The target is an acyl-CoA dehydrogenase family protein from Mycobacteriaceae.

Target sequence: FTGVAVAPASTSESATAARVNQLALAAVGAYADGLVSGALRLTADYVANRKQFGKPLSTFQTVAAQLAEVYIASRTIDLVAKSVVWGLSEGRDVDHDLGVLGYWVASQAPPAMQLCHHLHGGMGMDITYPMHRYYSTIKDLTRLLGGPSHRLDLVAIASAAQPGAAGRHADDLVGAQCS

Starting nanobody binder, numbered sequentially along the chain: QVQLVESGGGLVQAGDSLRLSCAASGRTDDIEAAGWFRQALGKEREFVAVIILKVGLTYYTDSVKGRFTISRDNAKNTVYLQMNSLKPEDTAVYYCARVERIINIMQPSPEEFDYWGQGTQVTVSS

Structure prediction before any mutation:
């Protein structure tokens, strides 16, 4: 930028704004990670202690499979969220991991919370029970992120900007998703 | 490295109970899951029970559901298998195992597990 003589303050303000945006997205991701983990713990405890037909809910195949789905979503979000925090603490470029985190939270956290809510039945609608707050807050965070379609568009744009990948960016994303 | 030591095996009568313990030592911070496997004479090692250590989520093979309970005490780095209503078909060497990253959460296979104990014999007589 020597020819433009971009003022250091202007460049510094732009870098500061980008850094603030990174930290805000990381904080939203970490918060969502905590909510999903908390909801999973609450739901796992609930189904282990509630009975239907004389057996704990956790012994039914459908319940067990739905809890495994929630656990996988929780573990995935947690891994990326922690990778982002570690990368920030090391001064690394976290833009890719932030995009992945935003997408995973927007796309996976709401369905996981819906499964947790479903597994609680009527208890999940009780406003004094924590499950209601977890579900509500995830919906709010997803709106702040712009939803899964928006986050996917951002990943596609970032992938298309990569050198040497321009010709395959859209086709690669569609092909991977169809596998 | 993680070192695992089983205890609690023995000879019992059908209908009796036993409690197996598996104490872990070494670096355990990165362990996601702990499980119990068993191997009857002349058979392959088979899955019995698994627990996701941080959240307490548990899964069992069909033949032990309702009779066996896996549990953990994270403060002691110890995992337990409470075996109730034992049958002669439960006779086997029981192994505890741990894995850093579990793939098949509901039906884990022995090949997924990184660390193994020495095994403890459980014999159930008629």
């Amino acid at each position: 930028f020597t020819g433009v003589a971009v003022a250091p303050a202007s460049t510094s303000e732009s870098a500061t704004a980008a850094r603030v945006n990174q930290l805000a997205l990381a904080a939203v991701g970490a918060y969502a990670d905590g909510l999903v983990s908390g909801a999973l713990r609450l739901t796992a405890d609930y189904v282990a202690n509630r009975k239907q037909f004389g057996k704990p809910l956790s012994t039914f195949q459908t319940v067990a499979a739905q809890l495994a789905e929630v656990y996988i979503a929780s573990r995935t979000i947690d891994l990326v969220a922690k990778s982002v925090v570690w990368g920030l603490s090391e001064g690394r470029d976290v833009d890719h991991d932030l995009g992945v985190l935003g997408y995973w939270v927007a796309s996976q956290a709401p369905p996981a919370m819906q499964l947790c809510h479903h597994l609680h039945g009527g208890m999940g609608m009780d406003i004094t029970y924590p499950m209601h707050r977890y579900y509500s807050t995830i919906k709010d965070l997803t709106r702040l992120l712009g939803g899964p379609s928006h986050r996917l568009d951002l990943v596609a744009i970032a992938s298309a900007a990569q050198p040497g990948a321009a010709g395959r960016h859209a086709d690669d994303l569609v092909g991977a998703q169809c596998s | 490295q993680v070192q695992l030591v089983e205890s609690g095996g023995g000879l019992v009568q059908a209908g009796d109970s036993l409690r197996l313990s598996c104490a872990a030592s070494g670096r355990t911070d990165d362990i996601e899951a702990a499980g119990w496997f068993r191997q009857a004479l002349g058979k392959e090692r088979e899955f019995v029970a698994v627990i996701i250590l941080k959240v307490g989520l548990t899964y069992y093979t069909d033949s032990v559901k309702g009779r066996f309970t896996i549990s953990r005490d994270n403060a002691k780095n110890t995992v337990y298998l409470q075996m109730n209503s034992l049958k002669p078909e439960d006779t086997a060497v029981y192994y505890c195992a741990r894995v850093e990253r579990i793939i098949n959460i509901m039906q884990p296979s022995p090949e997924e597990f990184d660390y193994w104990g020495q095994g403890t014999q459980v014999t159930v007589s008629s």

The structures and binding effects described here, however plausible, are computed predictions and have not been measured.

With the binder mutation I31->R, predicted affinity stays about that of the starting sequence. Neither side chain at this CDR1 position keeps a steady hold on the target. Elsewhere, binder R101 stops packing against target R75, at no apparent cost. The starting design remains the parent sequence.

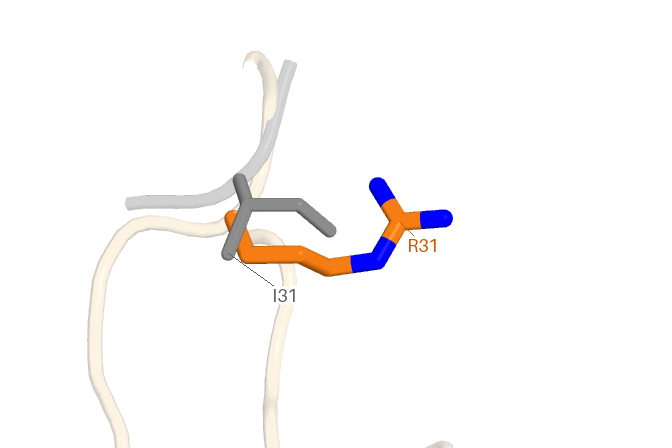
I31->R, with no target residue near enough to draw; close-ups show the old side chain in gray, the new in orange and target residues in blue. Throughout, dashed lines are the polar contacts of just the one model drawn; the text counts only contacts that most of the models share.

Given E32->L, also in CDR1, predicted binding drops sharply. The glutamate forms a salt bridge with target R75 and both hydrogen-bonds to and packs against target Y71. Leucine can supply neither polar interaction, which probably explains why the mutant finds no reliable placement. The parent sequence keeps E32.

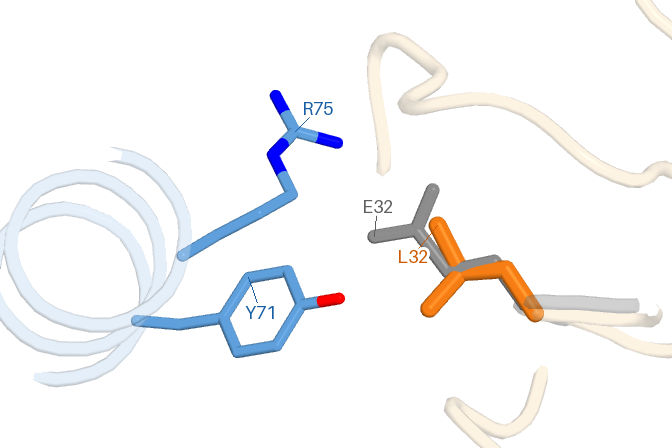
E32->L, overlaid on the parent's pose, with target Y71 and R75.

If R101->Y were made in CDR3, binding would probably be little changed. The arginine lies against target R75 and L79, bringing two positive charges together. Tyrosine removes that repulsion and hydrogen-bonds to R75 while still packing on it, but loses L79. These effects may cancel, and the mutation is not adopted.

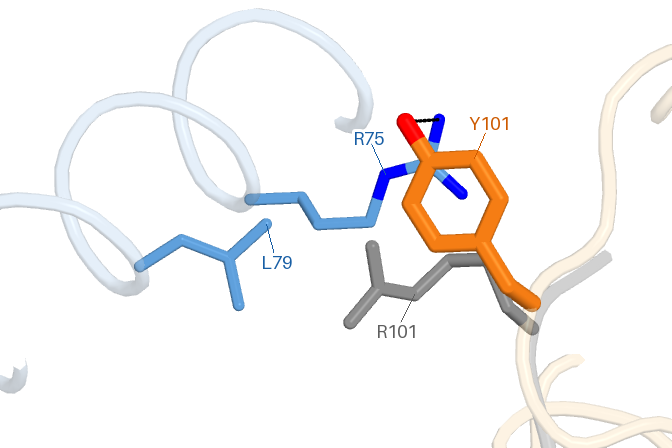
R101->Y with target R75 and L79.

Owing to K54->F, L57->F and Y59->H, made together in CDR2, the modelled complex weakens greatly. In the parent, K54 grazes target R41, L57 rests on target A44, L67 and Y71, and Y59 covers target A64 and hydrogen-bonds to its backbone. The mutant has no dependable binding mode, so we cannot apportion the blame. All three are discarded.

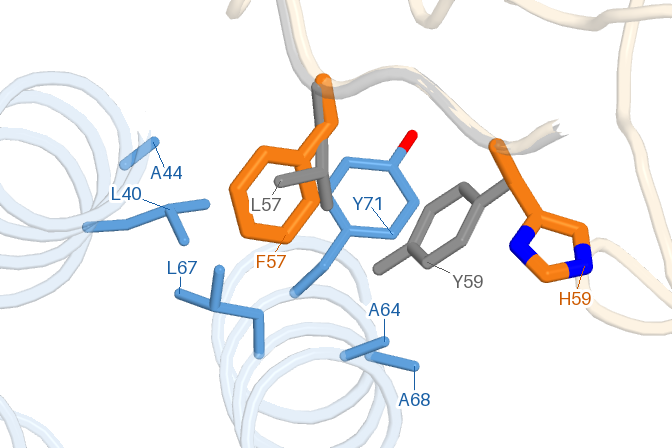
L57->F and Y59->H, overlaid on the parent's pose, with target L40, A44, A64, L67, A68 and Y71.

Predicted affinity following R101->N is roughly maintained relative to the parent sequence. The short, neutral asparagine gives up the packing on target R75 and L79 and makes no lasting contact of its own. That suggests the arginine contributes little overall, its packing perhaps offset by its charge. The parent is unchanged.

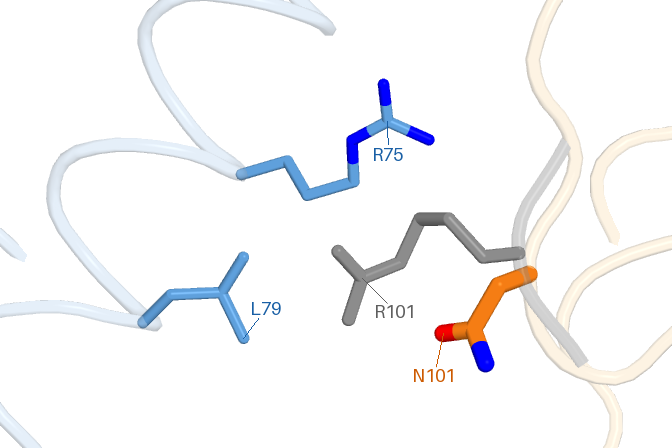
R101->N with target R75 and L79.

The CDR2 mutation L57->I leaves computed affinity about where it was. Of the leucine's three target partners, A44, L67 and Y71, isoleucine retains only L67. An aliphatic side chain of the same size seems sufficient on this hydrophobic patch, even with different branching. With nothing gained, L57 stays.

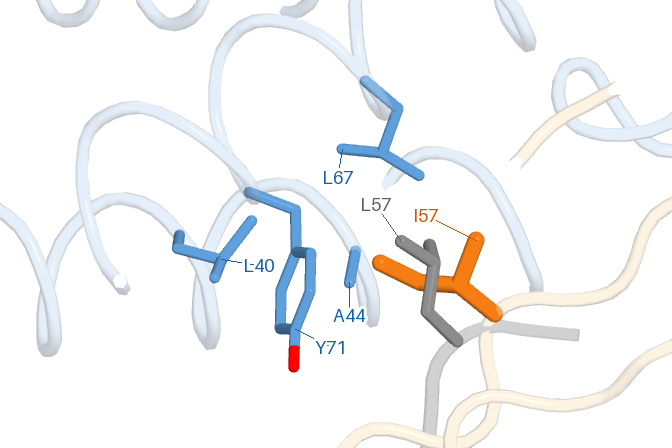
L57->I with target L40, A44, L67 and Y71.

With L57->W, predicted binding falls steeply. The model no longer settles the binder convincingly on the target. Tryptophan is hydrophobic too, but its rigid double ring is probably too large for the space leucine occupies among target A44, L67 and Y71. The mutation is dropped.

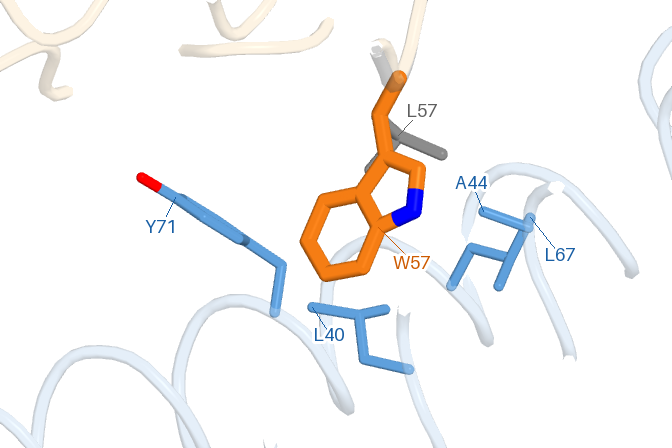
L57->W, overlaid on the parent's pose, with target L40, A44, L67 and Y71.

Were L57->F made on its own, binding would probably be compromised. The loss is smaller than with tryptophan, though the placement is again uncertain, consistent with a site near target L67 that prefers a compact aliphatic group to a ring. Phenylalanine may therefore account for part of the loss in the CDR2 triple mutant. Leucine is retained.

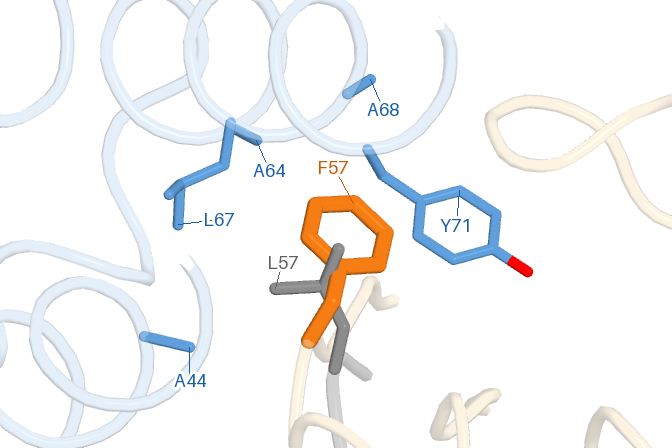
L57->F with target A44, A64, L67, A68 and Y71.

As a result of I105->T in CDR3, the predicted complex becomes much weaker. Isoleucine packs against target Y71 and I72, whereas the threonine mutant has no well-defined position on the target. Threonine keeps the beta branch but is smaller and carries a hydroxyl, presumably a poor match for this greasy helix surface. The parent sequence stands.

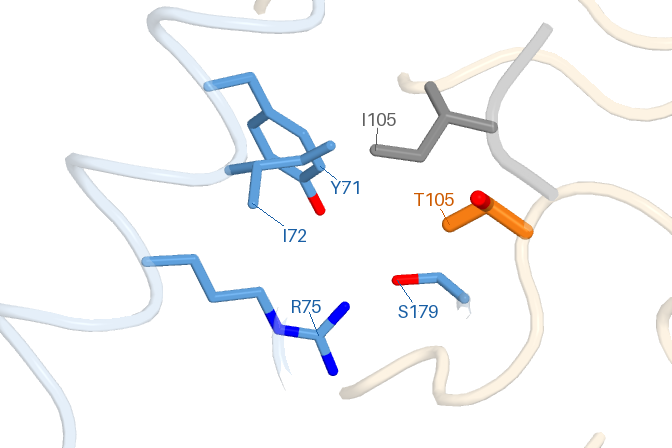
I105->T, overlaid on the parent's pose, with target Y71, I72, R75 and S179.

After V99->S, E100->R and I105->L, all in CDR3, predicted affinity increases over the parent sequence. Positions 99 and 100 make no steady target contact before or after. Leucine 105 keeps target Y71 and exchanges I72 for A68, while binder R101 ceases to pack on target R75. The leucine may fit better, or the other two may reshape the loop; this mutant cannot separate those possibilities. It becomes the parent sequence, with all three mutations.

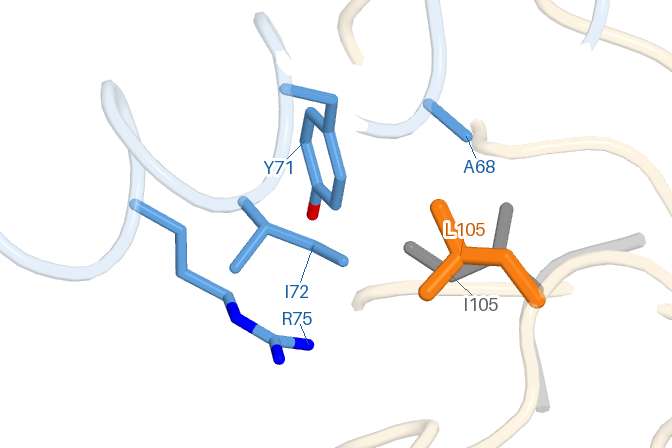
I105->L with target A68, Y71, I72 and R75.

For R101->Y in this new background, predicted affinity is diminished. Here the arginine merely sits near the like charge of target R75, and tyrosine packs on R75 without the hydrogen bond it made earlier. Relieving repulsion and adding packing ought to help, so the contacts do not explain the loss. R101 is kept.

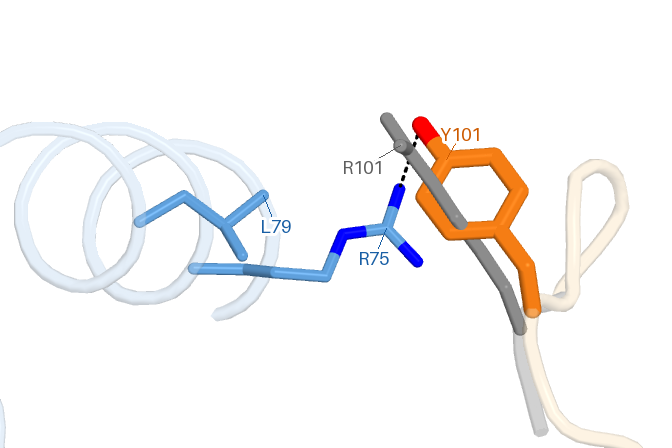
R101->Y with target R75 and L79.

Given I31->R in the current parent, predicted binding rises. Residue 31 still has no persistent target contact, but binder M106 now reaches target Q61, and binder K54 comes near target K82, a like charge. The effect looks indirect, perhaps a small shift in how the binder sits. A mutation that was neutral before now helps, and R31 joins the parent sequence.

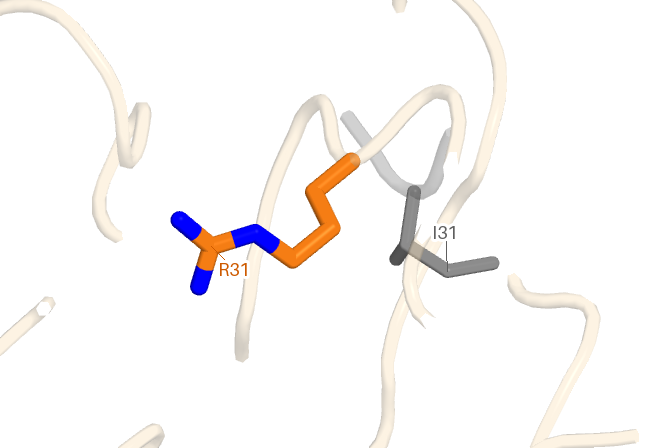
I31->R, with no target residue close enough to be shown.

If V55->T were made in CDR2, binding would probably be severely impaired. The valine now packs against target L40 and R41, and the mutant cannot be placed with confidence. Threonine has almost the same shape, with a hydroxyl for one methyl, so the likely cost is putting a polar group into a nonpolar contact. V55 stays.

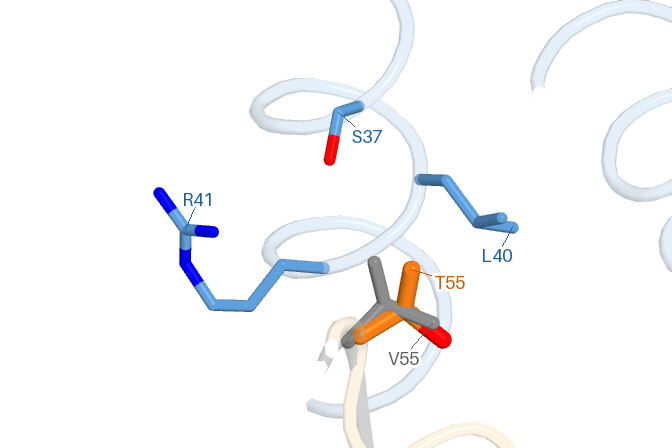
V55->T, overlaid on the parent's pose, with target S37, L40 and R41.

Because of M106->Y in CDR3, the modelled complex weakens substantially. Methionine lies across target Q61, A64, A65 and A68, where the small alanines let a flexible chain come close to the helix. A stiff tyrosine ring probably cannot follow that surface, and no convincing binding mode emerges. The parent keeps M106.

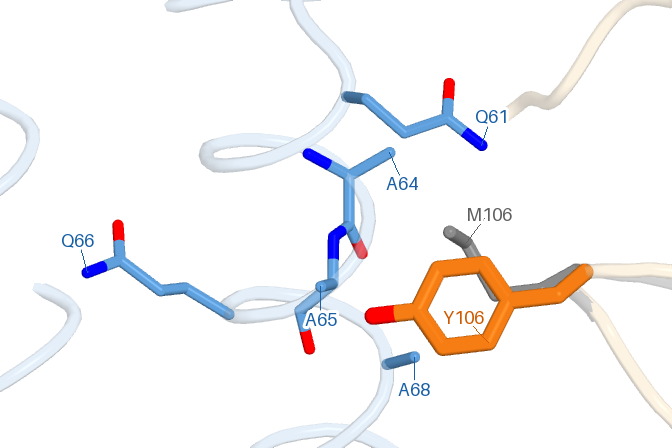
M106->Y, overlaid on the parent's pose, with target Q61, A64, A65, Q66 and A68.

Following the reversion L105->I, predicted affinity decreases greatly relative to the parent sequence. Leucine packs on target A68, while the isoleucine mutant lacks a reliable placement. Isoleucine was accommodated in the starting design, so the mutations at binder positions 31, 99 and 100 may have created an arrangement that no longer tolerates its beta branch. L105 is retained.

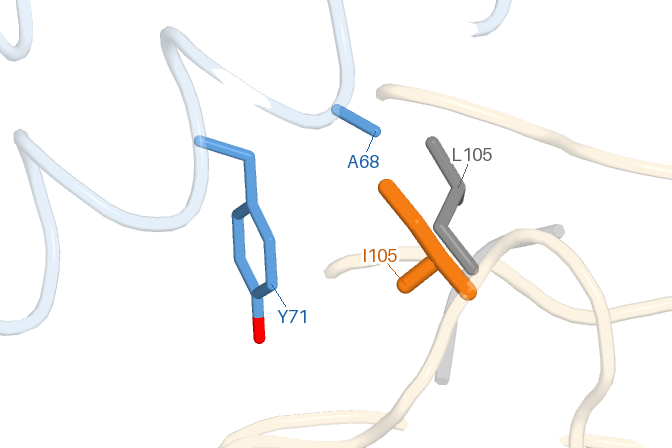
L105->I with target A68 and Y71.

With E32->Y in CDR1 plus P108->Y and E111->D in CDR3, computed affinity is far below the parent's. Only E32 was steadily engaged, packing on target Y71 and R75, with a hydrogen bond to the first and a salt bridge to the second. Losing it could explain the uncertain placement, as with E32->L, but replacing the proline might also disturb CDR3. None is carried forward.

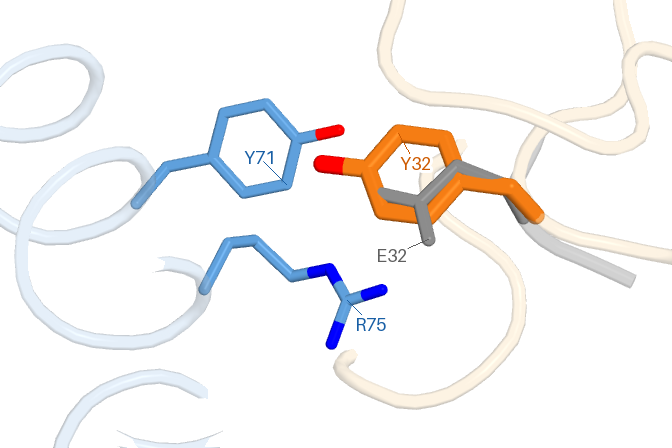
E32->Y, overlaid on the parent's pose, with target Y71 and R75.

Given K54->H in CDR2, predicted binding improves. The lysine sat near the positive target K82; the largely neutral histidine removes that pairing, and residue 54 now makes a backbone hydrogen bond with target R41. CDR1 also engages differently: binder D29 forms a salt bridge with K82, and binder R31 pairs with target D33 and packs on D78, while binder E32 gives up its hydrogen bond and packing. Better charge matching plausibly outweighs that loss, and H54 is kept.

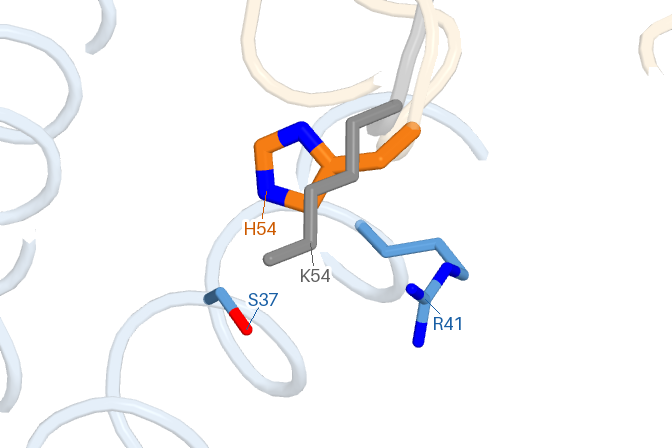
K54->H with target S37 and R41.

This mutant is the best of the run, carrying I31->R, K54->H, V99->S, E100->R and I105->L. Its predicted binding is far better than the starting design's, and its interface is modelled with confidence.

Final sequence: QVQLVESGGGLVQAGDSLRLSCAASGRTDDREAAGWFRQALGKEREFVAVIILHVGLTYYTDSVKGRFTISRDNAKNTVYLQMNSLKPEDTAVYYCARSRRIINLMQPSPEEFDYWGQGTQVTVSS

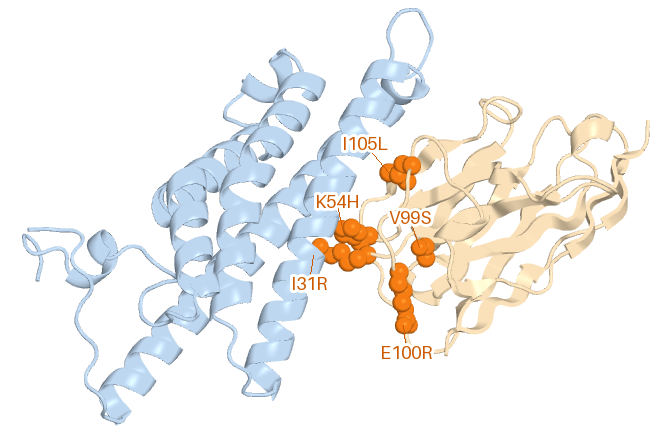
The final complex, with the target in pale blue, the binder in pale orange and side chains that differ from the start as orange spheres.

The predictions favor a binder that covers the target's helical surface with modestly sized nonpolar side chains. Binder V55 meets target L40 and R41, L57 meets A44 and L67, L105 meets A68 and Y71, and the flexible M106 lies over A64, A65 and A68. Binder I52 and I102 also pack on target Y71, with I102 extending to R75 and L79. Binder Y59 hydrogen-bonds to the target backbone at A64 and A68, and backbone hydrogen bonds link binder H54, R100 and I103 to target R41, R75 and Y71, respectively.

Around this core, the models favor complementary charge: an acid at binder 29 for target K82, arginine at 31 for target D33 and D78, and histidine over lysine at 54. Glutamate at 32 appears important in the earlier designs, although it makes no steady contact in the final one. The substitutions to avoid are aromatic rings at binder 57 and 106, threonine at 55 and 105, and isoleucine at 105 once the other mutations are in place. Since positions 31, 101 and 105 each behave differently as the parent sequence changes, a mutation is best judged in the background where it will be used.